# Substitutions in a minibinder against an assassin bug cystatin domain

The target is the cystatin domain-containing protein of *Rhynocoris fuscipes*.

Target sequence: MAESRPKNLIGAPKAASLDDAEIKEHISKVLSMQNTDAELVRIVSAKKQVVAGTKYIIEFEAKRANSDEVTLYSTSYLIQPWISKDLQILEFKIHS

Starting binder sequence: SNKIIRARRDGYEQEFIISPSGRIRVYVRDKNGKVYRVDMYPKNGNLIAELYIYDEKTGERVMVAVVTMTPKQAESLKNFKNLVKFMIWFVEQV

A model of the two together, with the target as the first chain:
């Protein structure tokens, strides 16, 4: 006897577009909030996850203002739209 | 006995049924008349919100989402206006 049926629950991480303009705006904000003077080169991976809000999990490449070196970054942040569009940064890492 | 609170926002109608134990059941009706049910209750120090729809043919209640909120994440929902907005956001994820 099954107490609940198998279901396709919302909440697994899902791939997001690597050309998403809104995500590009988020990355600019993350870099600013982390006092990192770098310019986005490209998004390497992007996932969205329905939790208590939307959790974004992003890997991206960026170049610091005075360097020719492209560096990999990873970040995750939460947006709770019923409060505001503000990003709650959960993780931020520069992979060098 | 249960306390009942009703709200209307953005074309949605919501009915909150709040038990003495602190469990909250919410019926949400969208502007097309589709009905959703949300059950909210504490568990292991967190707040759980479960979202259900009803099968159009059988009327069977089907869980389609669940979120778990830490006390910090759930703090905004103590404000009723934010709670109403949360319900709209939650049903829109379906």
């Amino acid at each position: 006897m099954a107490e609940s049926r198998p279901k396709n629950l919302i909440g697994a991480p899902k791939a997001a577009s690597l050309d998403d303009a809104e995500i590009k705006e988020h990355i600019s904000k993350v870099l600013s909030m982390q006092n990192t003077d770098a310019e986005l080169v490209r998004i390497v991976s992007a996932k969205k996850q329905v939790v208590a809000g939307t959790k974004y999990i992003i890997e991206f490449e960026a170049k610091r203002a005075n360097s020719d070196e492209v560096t990999l970054y990873s970040t995750s942040y939460l947006i709770q739209p019923w409060i505001s569009k503000d990003l709650q940064i959960l993780e931020f890492k520069i992979h060098s | 006995s249960n306390k009942i609170i009703r709200a209307r926002r953005d074309g949605y109608e919501q009915e909150f049924i709040i038990s003495p134990s602190g469990r909250i059941r919410v019926y949400v009706r969208d502007k097309n008349g589709k009905v959703y049910r949300v059950d909210m209750y504490p568990k292991n120090g967190n707040l759980i919100a479960e979202l259900y729809i009803y099968d159009e043919k059988t009327g069977e209640r089907v869980m389609v989402a669940v979120v778990t909120m830490t006390p910090k994440q759930a703090e905004s929902l103590k404000n009723f206006k934010n709670l109403v907005k949360f319900m709209i956001w939650f049903v829109e994820q379906v």

All structures here are computed models, so every effect on binding is a prediction, not a measurement.

## 1. A7V

The first mutant carries A7V, in strand 1 of the binder, and is predicted to bind about as well as the starting design. Neither alanine nor valine makes a lasting contact with the target, so the extra methyl groups presumably have nothing to add. The starting design remains the running best.

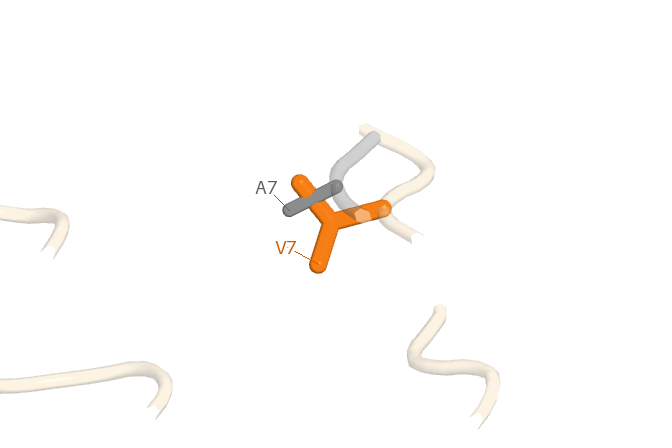
A7V, with the old side chain in gray and the new one in orange; target residues, blue in the close-ups, are too distant to be drawn here. Here and below, any dashes link polar atoms that lie close in one sampled model; some don't hold up in repeat predictions, and the text doesn't count them.

## 2. M63W

With M63W, in strand 6, predicted affinity is essentially unchanged. The methionine only grazes target Leu9, whereas the tryptophan lies against target Arg5. An indole beside an arginine can be a favorable pairing, but here it brings no evident gain, and Met63 stays.

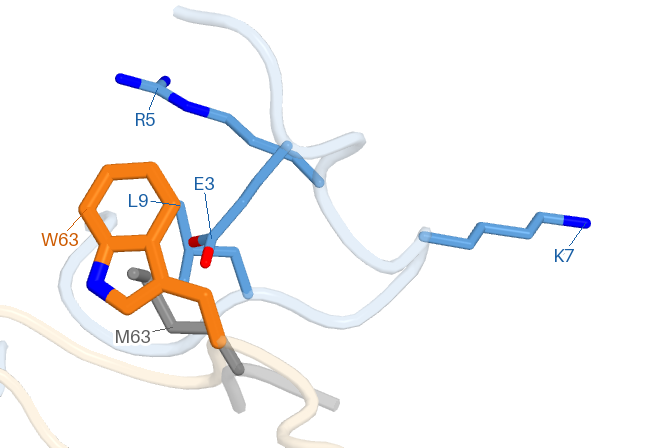
M63W beside target Glu3, Arg5, Lys7 and Leu9.

## 3. K85G

K85G, in helix 2, leaves the modelled interface about as good as before. Binder Lys85 rests against target Trp82, and glycine keeps only a trace of that contact. Losing the whole side chain costs so little that the lysine is probably a minor part of the surface holding this tryptophan. The substitution is not kept.

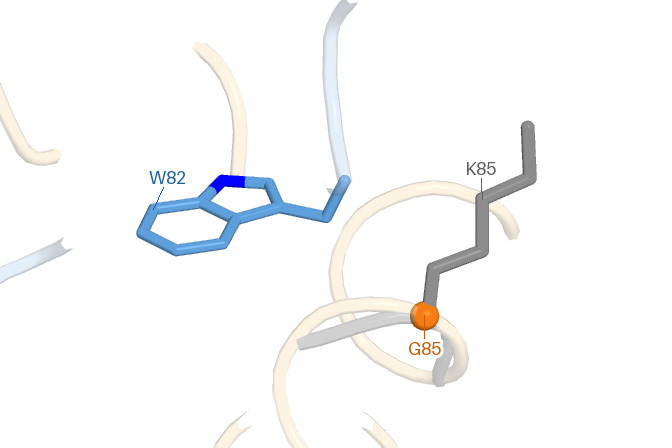
K85G next to target Trp82.

## 4. V67I

The strand 6 substitution V67I makes no appreciable difference to predicted binding. Valine contacts target Val51, and isoleucine, one carbon larger, also reaches target Ala52. Either branched side chain seems to suit this nonpolar loop, and the running best retains its valine.

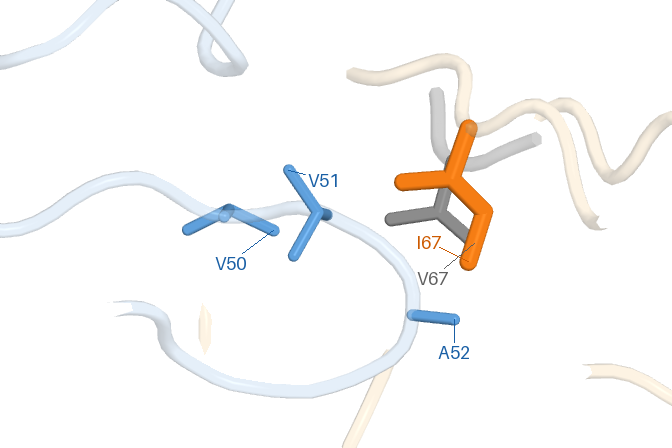
V67I with target Val50, Val51 and Ala52.

## 5. W89I

W89I, in helix 2, gives a poorer predicted binder. Binder Trp89 spans two segments of the target, touching Val50 and Gly53 in one and Pro81 and Trp82 in the other. With isoleucine, the binder can no longer be placed reliably on the target. Hydrophobicity alone appears insufficient, probably because a compact aliphatic group cannot cover the same ground as a broad indole. Trp89 is retained.

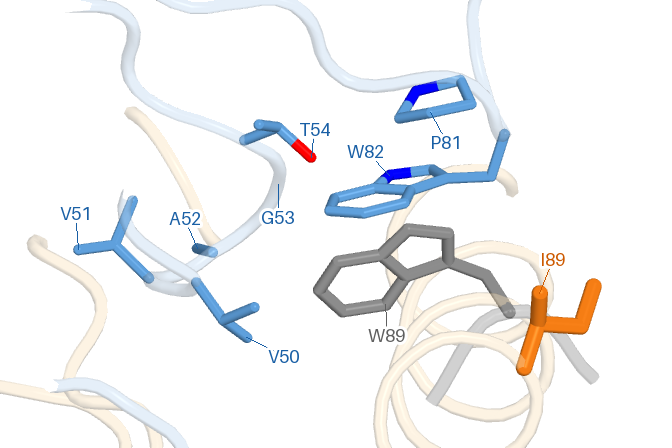
W89I, laid onto the earlier design's pose, among target Val50 to Thr54, Pro81 and Trp82.

## 6. R61Q

Predicted affinity holds steady with R61Q, in strand 6. Neither the arginine nor the glutamine engages the target consistently, which suggests that the positive charge here matters little to the interface. The running best is unchanged.

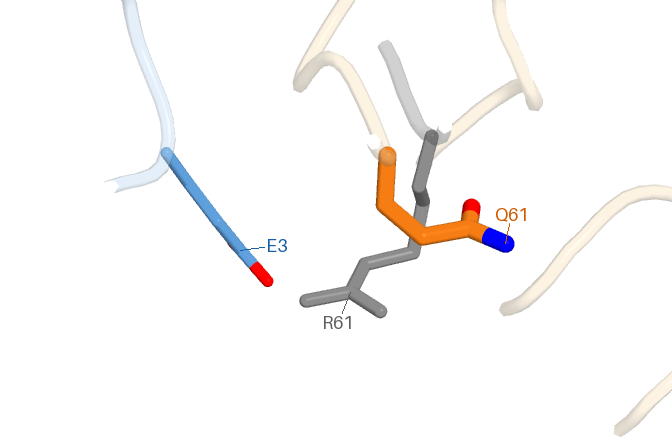
R61Q and target Glu3.

## 7. K81R

The K81R mutant, altered in helix 2, is neither a better nor a poorer predicted binder. The exchange preserves the charge, and neither side chain has a stable partner on the target, so arginine's additional hydrogen-bond donors apparently go unused at the interface. Lys81 stays in the binder.

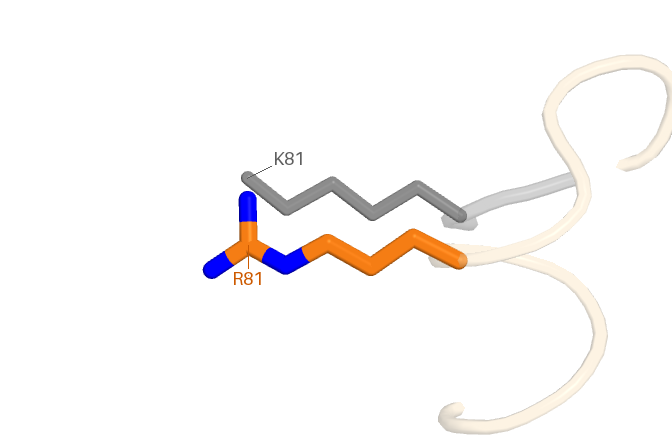
K81R, with no target residue near enough to be drawn.

## 8. V94K

V94K, at the binder's C terminus, is predicted to diminish binding. The valine makes only glancing contact with target Ile10, yet the lysine mutant has no well-defined binding mode. So slight a contact does not readily explain the loss. A charge may be unwelcome beside the nonpolar isoleucine, or the valine may help support the end of the binder's own helix. The substitution is dropped.

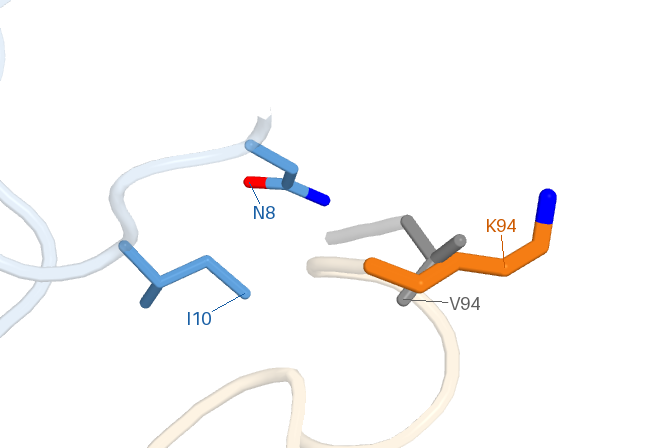
V94K near target Asn8 and Ile10.

## 9. F86L

With F86L, in helix 2, the binder is predicted to bind more weakly. Its Phe86 sits against target Trp82, and once leucine takes over, the arrangement of the complex becomes uncertain. Leucine is still hydrophobic but is smaller and has no ring, so the likely loss is a close aromatic fit with the tryptophan. The starting design is still the running best.

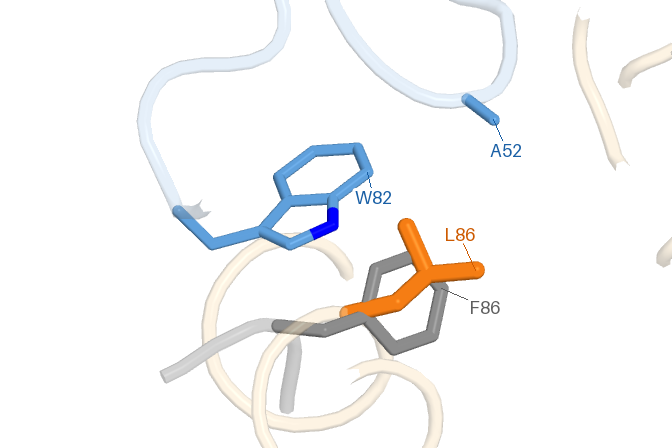
F86L with target Ala52 and Trp82.

## 10. M69F

With M69F, in strand 6, the binder is predicted to bind far more tightly. Methionine contacts only target Ala52, while phenylalanine keeps that contact and extends to target Trp82. Binder Lys85 also gains a hydrogen bond to the backbone of the same tryptophan.

The rigid ring probably fills the space between the two target loops better than a flexible methionine does, joining binder Leu77, Phe86 and Trp89 in a largely aromatic pocket around the target's indole. This mutant becomes the running best.

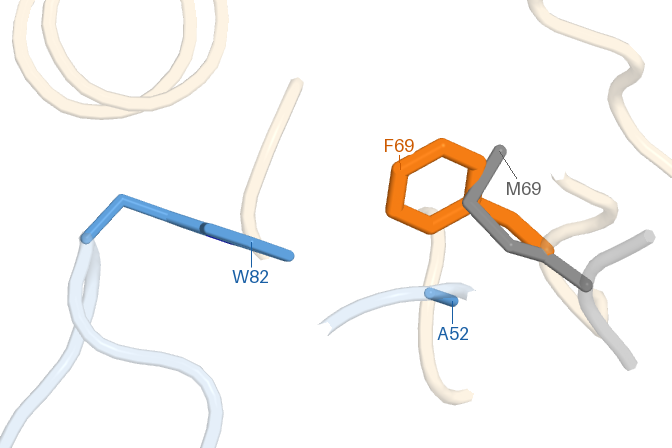
M69F with target Ala52 and Trp82.

## 11. Q93M

On the new Phe69 background, Q93M in helix 2 makes predicted affinity fall sharply. Binder Gln93 lies against target Val50, and so does the methionine, so the contacts do not account for the result. A nonpolar side chain might look like the better partner for valine, but the glutamine's amide or its particular shape seems to matter. Gln93 is kept.

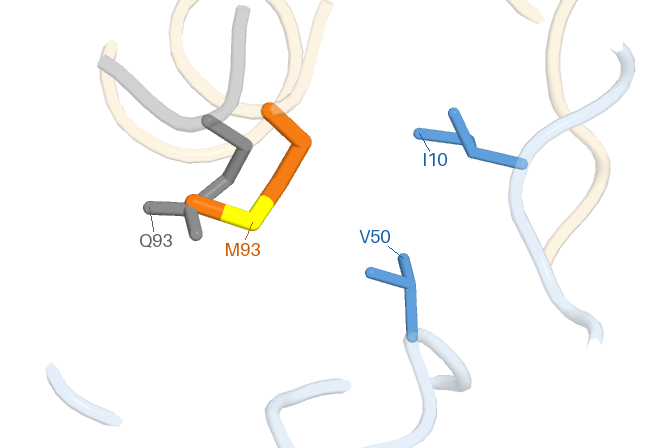
Q93M beside target Ile10 and Val50.

## 12. Q93Y

Q93Y, at the same position, yields a much poorer predicted binder than the running best. Where glutamine meets target Val50, the tyrosine mutant gives no dependable placement from which to read contacts. The ring may be too bulky, although size alone would hardly explain the loss with methionine. Glutamine again stays.

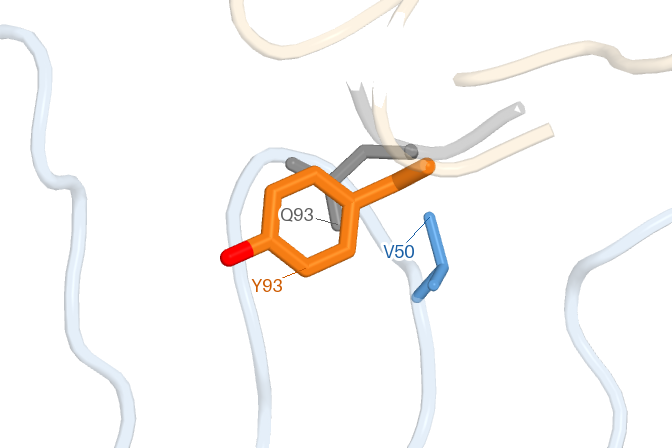
Q93Y beside target Val50.

## 13. A65L

A65L, in strand 6, has little effect on predicted binding. Alanine touches target Ile10, and leucine reaches both Ile10 and Val50 of the target. There is evidently room for a larger nonpolar group, but the wider contact brings no clear benefit, and the substitution is not carried forward.

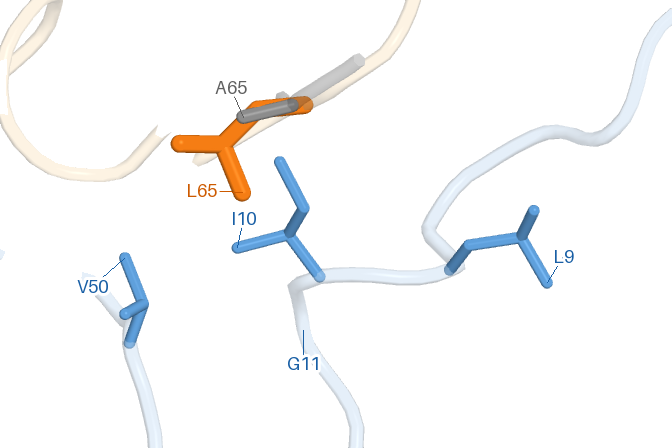
A65L among target Leu9, Ile10, Gly11 and Val50.

## 14. N82D

The modelled interface improves with N82D, in helix 2. The binder's asparagine only brushes target Trp82, whereas the aspartate settles against target Ile83. New hydrogen bonds also appear along binder helix 1: Gln73 makes one involving backbone with target Gln80, and Ser76 bonds to target Gln80 and makes a backbone hydrogen bond with target Trp82.

Aspartate is nearly the same shape as asparagine, and no salt bridge to the target appears. The gain may therefore be indirect, with the new charge favoring a small adjustment that seats helix 1 more closely against this target loop. The running best now carries both M69F and N82D.

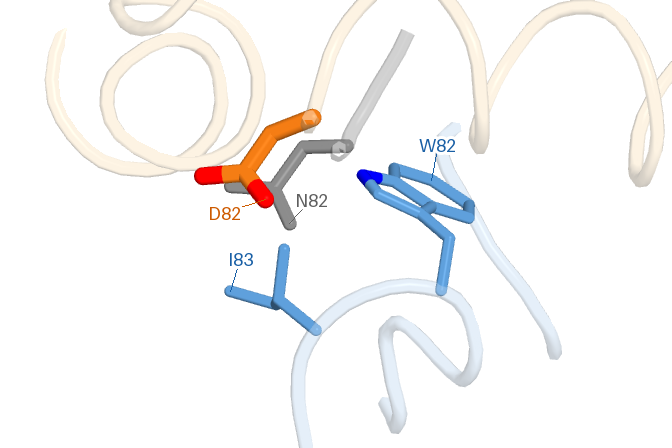
N82D in the binder, with target Trp82 and Ile83.

## 15. Q93E

Adding Q93E to the double mutant is predicted to diminish binding. Glutamate keeps the glutamine's contact with target Val50, and binder Met63 even picks up target Pro6. Since the shape hardly changes, the cost may come from placing a charge beside a nonpolar surface. Taken with methionine and tyrosine, this suggests a preference for a slim, polar but neutral side chain, and Gln93 is retained.

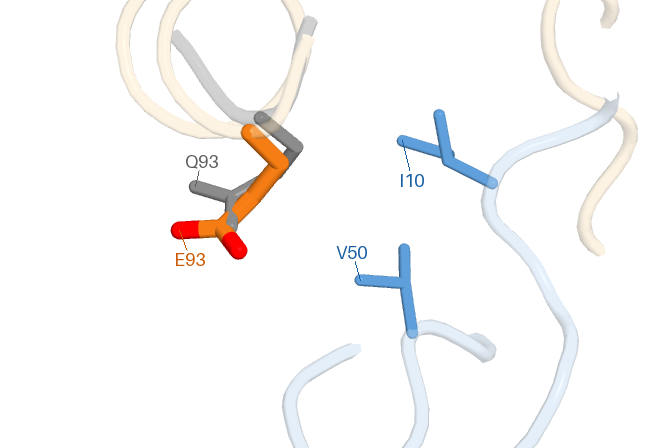
Q93E beside target Ile10 and Val50.

## 16. A65G

The A65G mutant is predicted to bind about as tightly as the running best. Alanine's contact with target Ile10 dwindles to a light touch on target Leu9 and Ile10, while binder Phe90 comes into contact with that isoleucine and may compensate. With glycine and leucine both tolerated, side-chain size at position 65 seems to matter little over this range. Alanine stays.

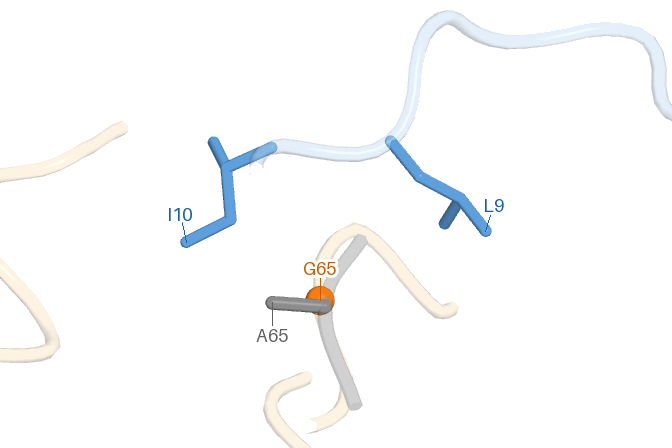
A65G with target Leu9 and Ile10.

## 17. F69M

F69M restores the original methionine while keeping Asp82, and the modelled interface deteriorates greatly. Binder residue 69 still touches target Ala52 but no longer reaches target Trp82. Helix 1 suffers too: binder Gln73 loses its contact with target Leu78, and binder Ser76 loses its hydrogen bonds to target Gln80 and Trp82.

Those Ser76 bonds appeared with N82D, so they seem to depend on the phenylalanine as well, perhaps because it holds the target's tryptophan in position. The aspartate does not make up for the missing ring, and Phe69 is kept.

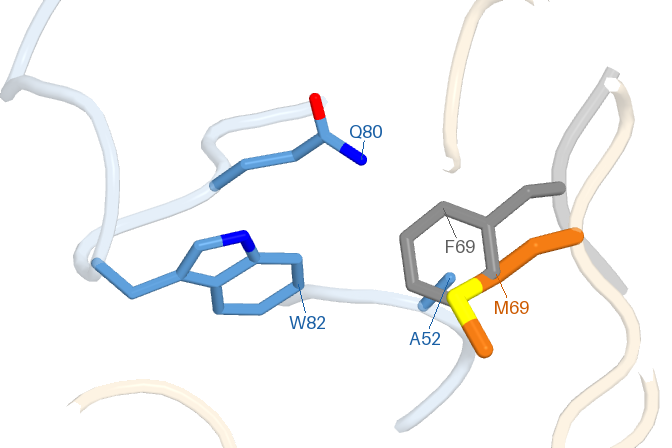
F69M with target Ala52, Gln80 and Trp82.

## 18. V64Y

Predicted affinity scarcely moves with V64Y, in strand 6. Valine and tyrosine make the same main-chain hydrogen bond to the backbone of target Ile10, which probably explains why so different a side chain is tolerated. Binder Val94 also gains a contact with that isoleucine, to no clear advantage. The running best keeps Val64.

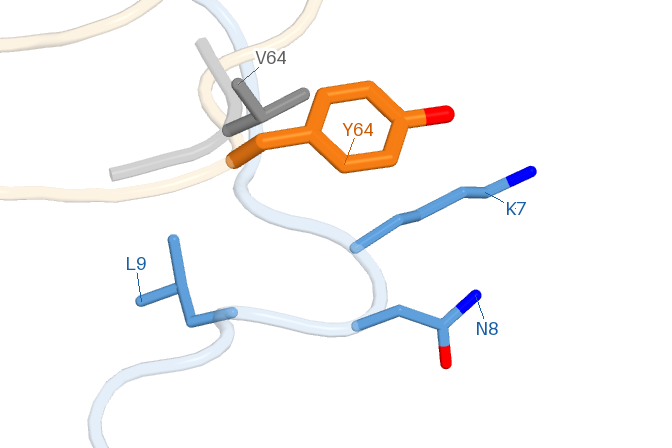
V64Y alongside target Lys7, Asn8 and Leu9.

## 19. W89M

The W89M mutant, altered in helix 2, is predicted to bind far more weakly. In the running best, Trp89 lies against target Gly53, Pro81 and Trp82, and with methionine the binder finds no convincing position on the target. Neither this flexible side chain nor the branched isoleucine replaces the tryptophan, which points to a need for its large, flat surface. The substitution is discarded.

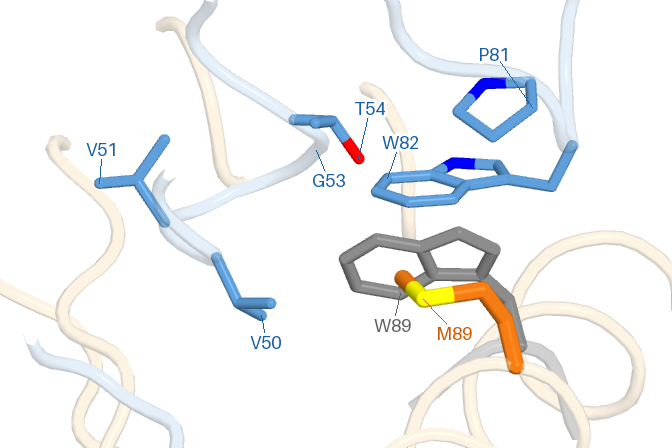
W89M among target Val50, Val51, Gly53, Thr54, Pro81 and Trp82.

## The overall best design

The best design carries M69F and N82D. It is a far better predicted binder than the starting design, and its interface is modelled with confidence.

Final binder sequence: SNKIIRARRDGYEQEFIISPSGRIRVYVRDKNGKVYRVDMYPKNGNLIAELYIYDEKTGERVMVAVVTFTPKQAESLKNFKDLVKFMIWFVEQV

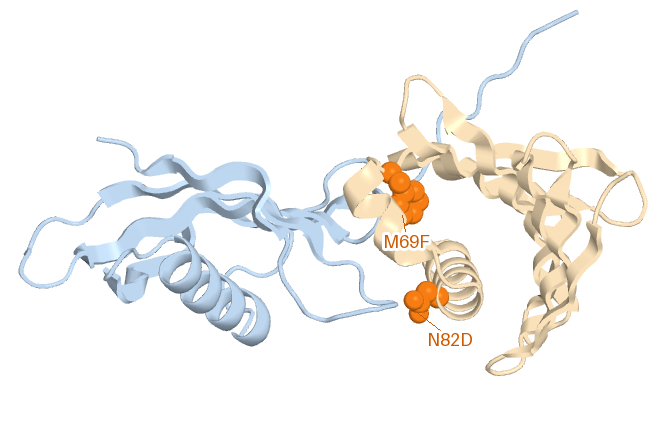
The whole final complex, with the target in pale blue, the binder in pale orange and the side chains changed by M69F and N82D as orange spheres.

## What this target wants from a binder

Above all, the predictions favor aromatic side chains around target Trp82 and the neighboring target loop at Ala52 and Gly53. In this binder that means Phe69, Phe86 and Trp89, with Leu77 also lining the site. Every nonaromatic residue compared at those three positions gives a poorer predicted binder, despite being hydrophobic.

At the rim, the models prefer aspartate to asparagine at binder position 82, next to target Ile83. With Phe69 present, it is accompanied by hydrogen bonds from binder Gln73 and Ser76 to the target loop bearing Gln80 and Trp82, although neither helix 1 residue is itself varied.

Along strand 6, binder Val64 pairs through its backbone with target Ile10, while Met63, Ala65 and Val67 meet target Leu9, Ile10, Val50 and Val51. These positions accept the uncharged replacements tried, but added bulk does not raise predicted affinity. Nor do the substitutions at binder positions 7, 61 and 81, which lack lasting target contacts, and Lys85 appears dispensable, at least in the starting design.

Near the binder's C terminus, the predictions favor glutamine at position 93, against target Val50, and valine at position 94. They argue against methionine, tyrosine or glutamate at 93, against lysine at 94, and against giving up any of the rings that surround the target's tryptophan.